# Antibody Fv design against ribosomal protein uL29

This site posed a mixed chemical problem. Amide and charged side chains, which are costly to bury without partners, lay beside leucines and valines on a largely helical surface. The target was large ribosomal subunit protein uL29 from a Candidatus Woesearchaeota archaeon. Every structure and binding outcome described here was computed rather than measured.

Target sequence: MKKHQIKQMNSEQVEKKLFELRKELLRLNSQRASGTNIENPGAVKSIRKDIARMLTLKNNSLREVINKQ

Starting Fv: VH: QVQLQETGGGLVQPGGSMKISCVTSGFTFSDSRMSWVRQSPGKGLEWVAEIDSKDLDYTTYYAPSVKGRFTVSRDDSQNMVYLQMNNLRAEDTGIYYCAQRIPFLGLLDYWGQGTTVTVSS VL: DIVLTQTPLTLPVSPGQRATISCRASQSVKLFSINFLNWYQQKPGQPPKLLVHAASKLASGVPARFSGSGSGTDFTLTIHPVEPEDFATYYCQQSVKSRTTFGGGTKLEIK

In silico complex, binder last:
């Protein structure tokens, strides 16, 4: 997903997407640990990037509220 | 200065149709999620419909009470959001507000003045 | 849907006194350690105006005599001291779900 798409998500959309991404990350990491074929070498990096962006959205929303003066 | 103004309300018979509009200014409309919220003495405030920005594919959402009868849409070039209301019922009577839904926190920060829709014989 | 129950329905109070308004949710509105419970003020002939978000954070320009508290399912809006301009109807809103819902309202009236 692109950064500007993530910035516009509501809390329920973020919750559902984080669940999906964390579940997929766990699956891919399990495949790597067992020596199973890696489907897409860049998938882990892409998933981690999207998770980080959603956590940033959460933190920025809290900060904007505190600094709204 | 942020401004939202609803227009197009009025009297309509049960089973009829009506389209209401909201014109906006003072914020980046094309990046904003927009909601319709109605208010009546019997039901108070009720979220009715919502449309995402272009970046979220203009996805639309509806309350069960209006799904299949109401259609929300927008025109980013004119900074307008619309609500097409079909097969209107007496319980659809109320003041209809447009409002900006804030990302993540989901609060309704800016509201219009509202337009009144009266569904009566 | 999450049902929000506000009490009391009507709250008579004199200027200078404390007003306390309750909002109870049918299920938790807490997600990501944030309470998605917001408070609005509405005066006759006007749209609702945001007062408090995330249970306790004042919106811009809202006087410090307003405060919000609570977590999970039980929330309170407190006005102390009540000023003449505060007589209005107050609504809570949950925004934890995309399908947002509102409480039934509490009318703050002059005693």
């Amino acid at each position: 997903m692109k950064k500007h798409q993530i910035k516009q998500m509501n809390s329920e959309q973020v919750e559902k997407k984080l669940f999906e991404l964390r579940k997929e990350l766990l699956r891919l990491n399990s495949q790597r640990a067992s020596g199973t074929n890696i489907e897409n070498p860049g998938a882990v990096k892409s998933i981690r990037k999207d998770i980080a962006r959603m956590l940033t959205l959460k933190n920025n929303s809290l900060r904007e509220v505190i600094n709204k003066q | 200065q942020v401004q939202l103004q609803e227009t197009g309300g009025g009297l309509v018979q049960p089973g009829g149709s009506m389209k209401i509009s909201c014109v906006t200014s003072g914020f980046t409309f094309s990046d904003s999620r927009m909601s319709w919220v109605r208010q009546s003495p019997g039901k108070g405030l009720e979220w009715v419909a919502e449309i995402d920005s272009k970046d979220l594919d203009y996805t639309t959402y509806y309350a069960p009470s209006v799904k299949g009868r109401f259609t929300v849409s927008r025109d980013d070039s004119q900074n307008m959001v619309y609500l097409q209301m079909n097969n209107l019922r007496a319980e659809d009577t109320g003041i209809y507000y447009c409002a900006q839904r804030i990302p993540f926190l989901g609060l309704l920060d800016y509201w219009g003045q509202g337009t009144t829709v009266t569904v009566s014989s | 849907d999450i049902v929000l129950t506000q009490t009391p329905l009507t709250l008579p109070v004199s200027p200078g006194q404390r007003a306390t308004i309750s909002c109870r949710a049918s299920q938790s509105v807490k997600l990501f350690s944030i309470n998605f419970l917001n408070w609005y003020q509405q005066k006759p002939g006007q749209p609702p105006k945001l007062l408090v978000h995330a249970a306790s954070k004042l919106a811009s320009g809202v006087p410090a005599r307003f405060s919000g508290s609570g977590s999970g399912t039980d929330f309170t809006l407190t006005i102390h001291p009540v000023e003449p301009e505060d007589f209005a109807t107050y609504y809570c809103q949950q925004s934890v779900k995309s399908r947002t819902t509102f409480g039934g309202g509490t009318k703050l009236e002059i005693k």

Numbering runs sequentially along each chain, and antibody residues are marked heavy or light. Each step was compared with the parent, the best design up to that point.

Step 1. With heavy P103N and L105F in CDR-H3, predicted binding was stronger, and both were carried forward. Heavy Asn103 still lay against target Gln8 and added a hydrogen bond to the Lys7 backbone, which proline cannot donate. Heavy Phe105 covered target Ser61, Glu64 and Val65, where leucine had reached only Val65. Either gain may have outweighed the backbone hydrogen bonds lost to target Met9 and Ser11.

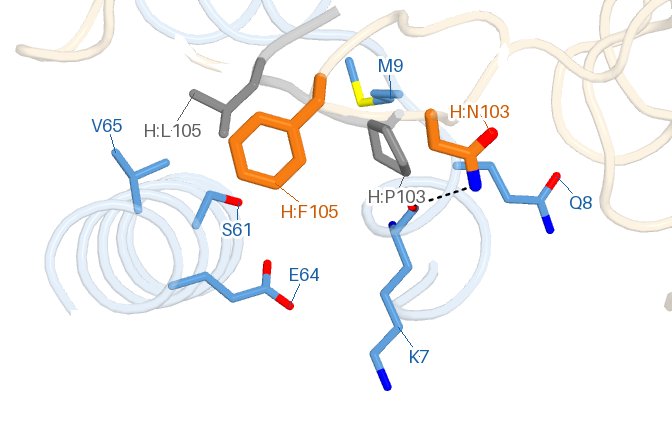
Heavy P103N and L105F near target Lys7, Gln8, Ser61, Glu64 and Val65, with old side chains gray, new ones orange and target residues blue. Here and below, any dashes link polar atoms that lie close in one sampled model; the discussion ignores those that don't recur across predictions.

Step 2. Heavy F104G and light S33G sharply decreased predicted affinity. Heavy Phe104 had rested against target Ser11, Val14, Leu57, Lys58 and Ser61, a surface that glycine hardly reached. Light Gly33 also gave up serine's contact with target Leu62, but losing the ring was probably the larger cost.

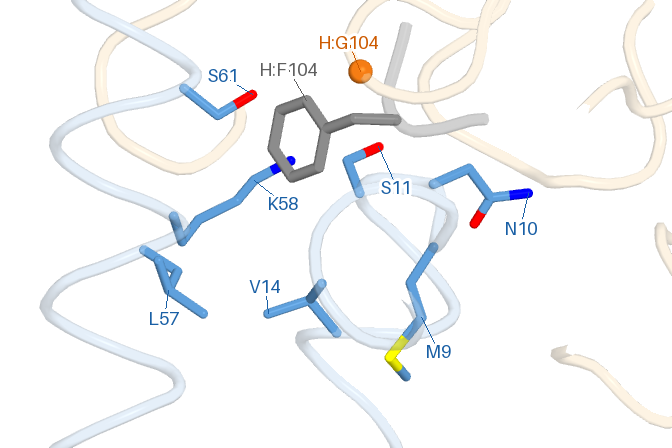
Heavy F104G with target Ser11, Val14, Leu57, Lys58 and Ser61.

Step 3. Heavy R33N, heavy L107Q and light K97R were together expected to hurt badly. No reliable complex emerged, so the new contacts were unknown. Heavy Arg33 had hydrogen-bonded to target Gln13 and the Gln8 backbone, a span that asparagine may be too short for. Light Lys97 had touched target Glu12, while heavy Leu107 had no lasting contact.

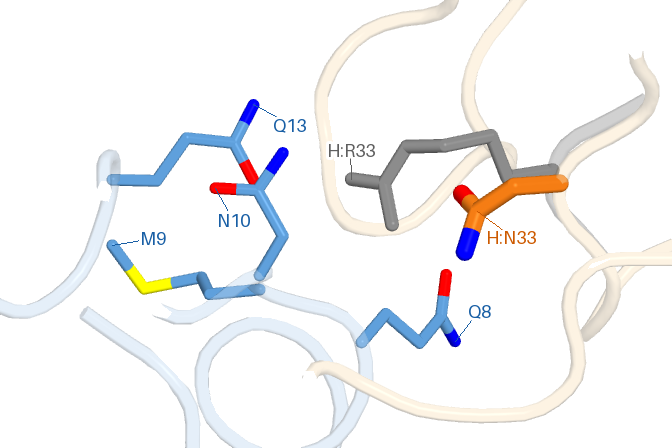
Heavy R33N, overlaid on the parent's pose, with target Gln8, Asn10 and Gln13.

Step 4. Predicted binding was weaker with heavy S53L, light F32L and light K57P. Heavy Leu53 could not keep serine's hydrogen bond to target Gln8. In CDR-L1, light Leu32 lost the ring's contacts with target Glu15 and Leu18. Light Pro57 traded hydrogen bonds to the backbone of target Glu64 and Asn67 for packing against Val65 and Lys68.

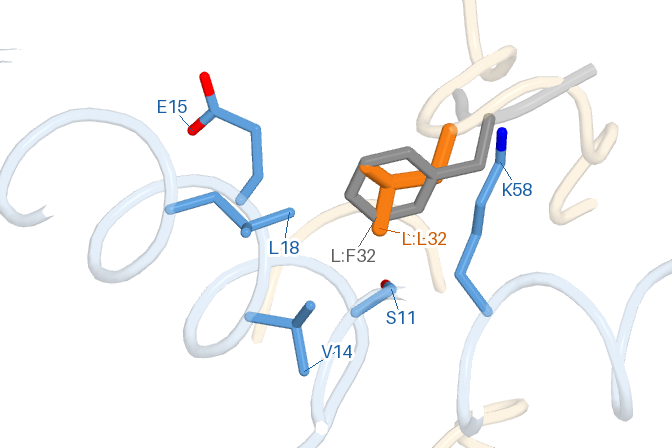
Light F32L with target Ser11, Val14, Glu15, Leu18 and Lys58.

Step 5. Heavy L56W, light K57N and light K97D made predicted binding much weaker, and the placement of the Fv became uncertain. Tryptophan may have been too bulky where heavy Leu56 had met target Gln8 and Met9, and light Asp97 could have repelled target Glu12. Light Lys57's hydrogen bonds were also at risk.

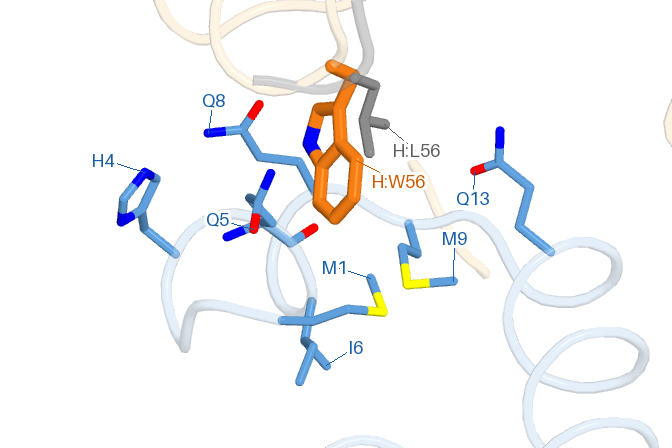
Heavy L56W, overlaid on the parent's pose, with target Gln5, Gln8 and Met9.

Step 6. Pairing light F32L with light S98Y caused a large decrease in predicted affinity. In CDR-L3, light Ser98 had hydrogen-bonded to target Asn10 and Glu12, whereas tyrosine kept only the backbone bond to Glu12. Light Leu32 again missed target Leu18. The Fv shifted, and heavy Arg33 lost its bonds to target Gln8 and Gln13.

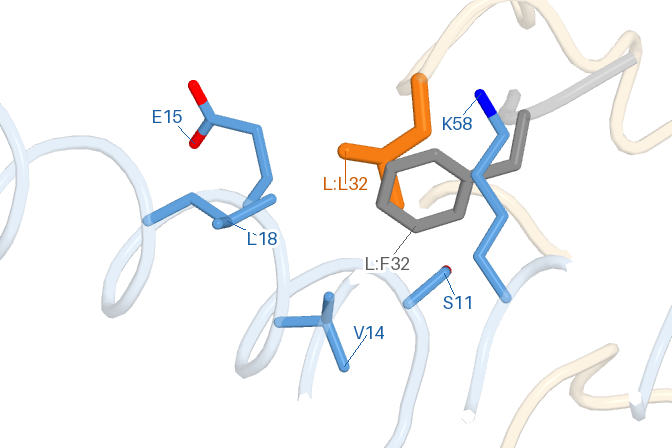
Light F32L with target Val14, Glu15, Leu18 and Lys58.

Step 7. Heavy R33K, heavy F104Y and light K57V increased predicted affinity and entered the parent. Heavy Lys33, still long and positive, kept arginine's hydrogen bonds, and heavy Tyr104 preserved phenylalanine's contacts. Light Val57 exchanged hydrogen bonds for packing against target Val65 and Lys68. Proline had made the same exchange in step 4, so the contacts did not clearly explain the gain.

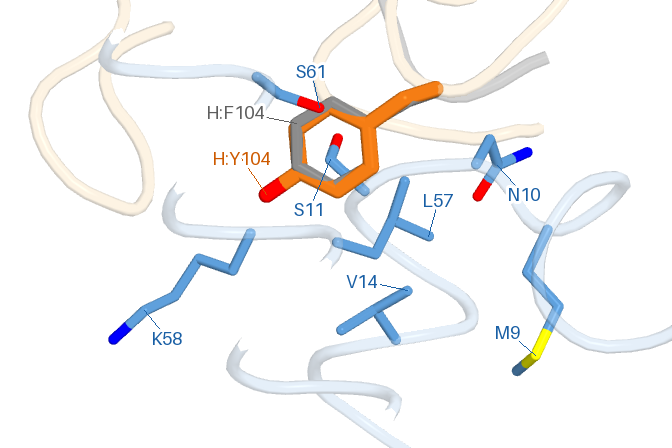
Heavy F104Y with target Ser11, Val14, Leu57, Lys58 and Ser61.

Step 8. Heavy L56I, light S56T and light S98E were expected to hurt considerably. The Fv adopted a different pose, with heavy Ile56 on target Phe19 instead of Gln8 and Met9, and light Thr56 lacking serine's bond to target Gln69. Light Glu98 formed a salt bridge with target Lys16 but sat near Glu20. Repulsion from serine's former partner, target Glu12, may have encouraged the move.

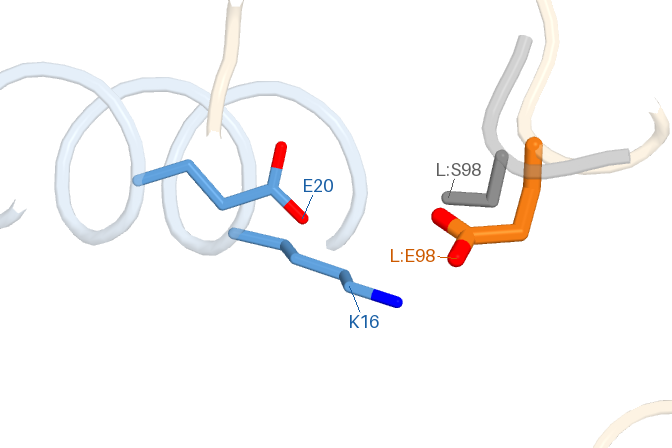
Light S98E with target Lys16 and Glu20, the parent overlaid on the new pose.

Step 9. Light F32L and light A54W left predicted binding far weaker. Light Leu32 kept target Lys58 but lost Glu15. Light Trp54 extended alanine's contact with target Val65 to Glu64 and Lys68, yet light Leu31, Ser33 and Ile34 all lost contacts, suggesting that CDR-L1 had been unseated.

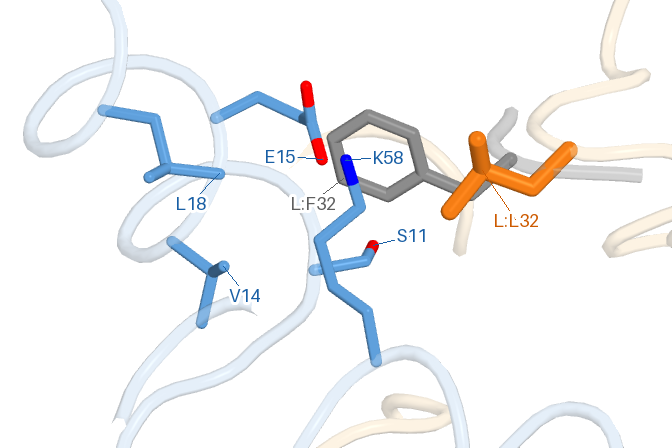
Light F32L with target Val14, Glu15 and Lys58.

Step 10. Predicted affinity decreased steeply with heavy N103P and Y104L. Heavy Pro103, the starting residue, lay against target Gln8, where asparagine had by then only grazed Met9 and Asn10. Heavy Leu104 held target Ser11 but lost Val14, Leu57, Lys58 and Ser61. As in step 2, this suggested that the hollow needed an aromatic ring.

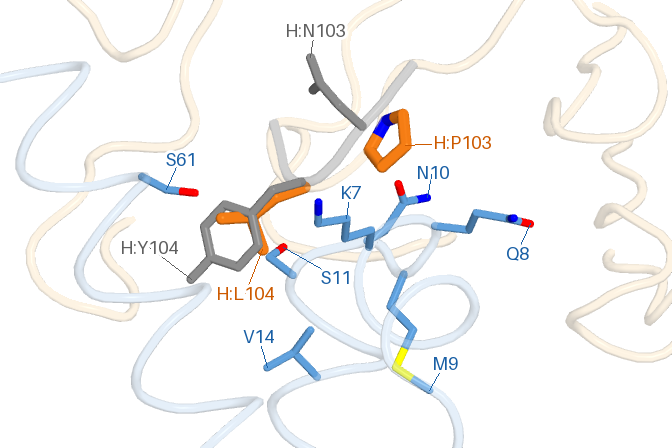
Heavy Y104L and N103P with target Gln8, Asn10, Ser11, Val14 and Ser61.

Step 11. Heavy D55S with light F32L gave much weaker predicted binding. In CDR-H2, heavy Ser55 retained hydrogen bonds to target Gln5 and Gln8 but lost aspartate's bond to His4. Light Leu32 again let go of target Glu15, though it reached Leu62. Every variant carrying light F32L fared worse than its parent, but none tested it alone.

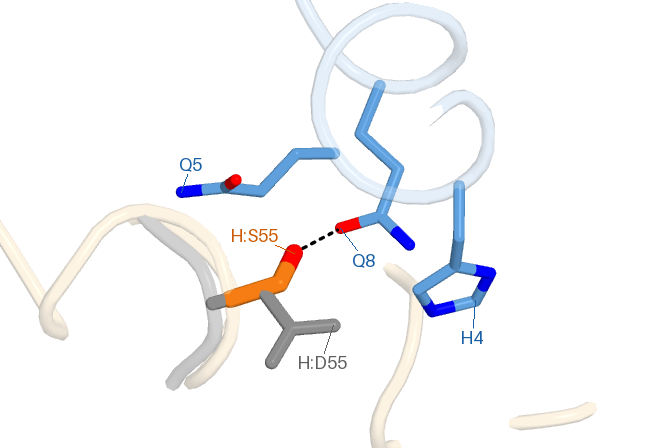
Heavy D55S with target His4, Gln5 and Gln8.

Step 12. Heavy S53A and light K97R were expected to hurt. Without the hydroxyl, heavy Ala53 lost the hydrogen bond to target Gln8, as did the nearby heavy Asp55. Light Arg97 still touched target Glu12 but lacked the salt bridge that lysine made in this parent, so matching the charge apparently did not preserve the geometry.

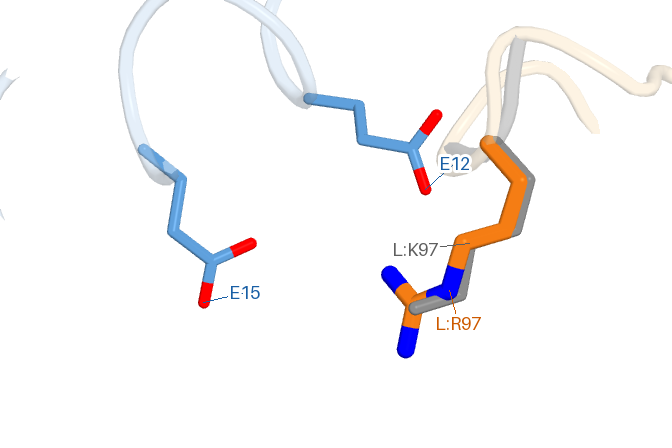
Light K97R with target Glu12 and Glu15.

Step 13. For heavy D55G, heavy I102N and light F36H, predicted binding was stronger, and all three were kept. Heavy Gly55 retained only its backbone bond to target Gln5, but heavy Asp31 took over the bonds to His4 and Gln8, perhaps using the vacated space. Heavy Asn103 gained a backbone bond to target Asn10. Heavy 102 had no stable target contact before or after, and light His36 only brushed target Ser11, where phenylalanine had packed. No single substitution could be credited.

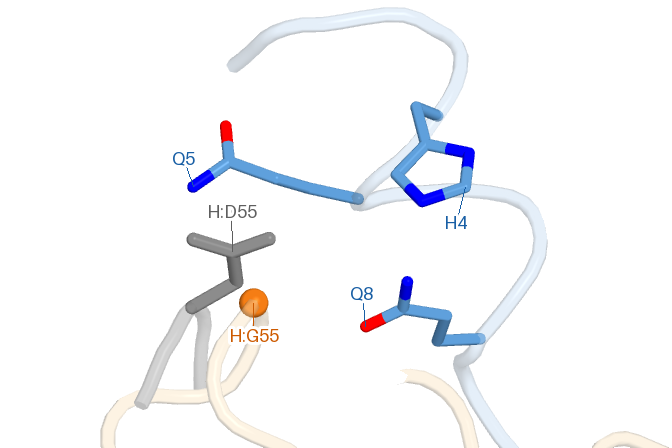
Heavy D55G with target His4, Gln5 and Gln8.

Step 14. Heavy K33R, light I34K and light V57I greatly decreased predicted affinity. Heavy Arg33 lacked lysine's bond to target Gln13, although arginine had made it in earlier parents. Light Lys34 lost target Val65 and brought a charge beside Leu62, plausibly a poor match for that nonpolar patch. Light Ile57 touched target Val65 and Gln69 instead of Lys68.

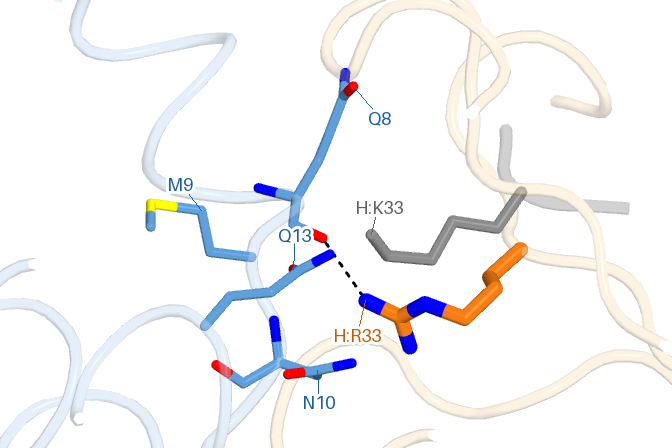
Heavy K33R with target Gln8, Asn10 and Gln13.

Step 15. With heavy K33I, G55L and N103Y, predicted binding was far weaker, and no dependable pose was found. Isoleucine could not supply heavy Lys33's hydrogen bonds to target Gln8 and Gln13. Leucine and tyrosine may also have crowded the backbone bonds from heavy 55 and 103 to target Gln5 and Asn10.

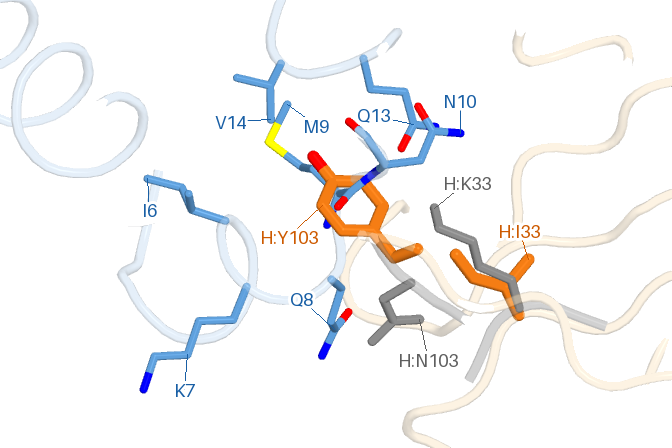
Heavy N103Y and K33I, overlaid on the parent's pose, with target Gln8, Asn10 and Gln13.

The best design came from step 13, with a confidently modelled interface and much stronger predicted binding than the start. It carried heavy R33K, D55G, I102N, P103N, F104Y and L105F, plus light F36H and K57V.

Final Fv: VH: QVQLQETGGGLVQPGGSMKISCVTSGFTFSDSKMSWVRQSPGKGLEWVAEIDSKGLDYTTYYAPSVKGRFTVSRDDSQNMVYLQMNNLRAEDTGIYYCAQRNNYFGLLDYWGQGTTVTVSS VL: DIVLTQTPLTLPVSPGQRATISCRASQSVKLFSINHLNWYQQKPGQPPKLLVHAASVLASGVPARFSGSGSGTDFTLTIHPVEPEDFATYYCQQSVKSRTTFGGGTKLEIK

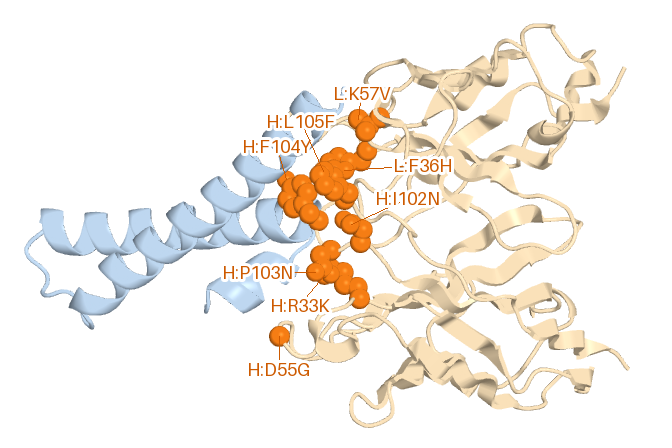
The final complex, with the target pale blue, the Fv pale orange and side chains that differ from the start as orange spheres.

## What the target wants from a binder

On the polar stretch from target His4 to Gln13, the predictions favored well-placed hydrogen-bonding groups: aspartate at heavy 31, a long positive side chain at heavy 33, serine at heavy 53 and light 98, and lysine at light 97 opposite Glu12. Heavy Gly55 and Asn103 supplied backbone bonds there, and heavy Leu56 covered target Met9.

Against target Val14, Glu15 and the helix from Leu57 to Val65, the predictions favored aromatic rings at heavy 104, heavy 105 and light 32, with nonpolar isoleucine at light 34.

Because substitutions always came in groups, the cautions are inferences. The predictions disfavored shrinking the rings at heavy 104 or light 32, shortening heavy 33, removing the hydroxyl at heavy 53, placing acids near target Glu12, putting charge beside target Leu62, and adding large side chains at heavy 55, 56 or 103 or at light 54 or 98.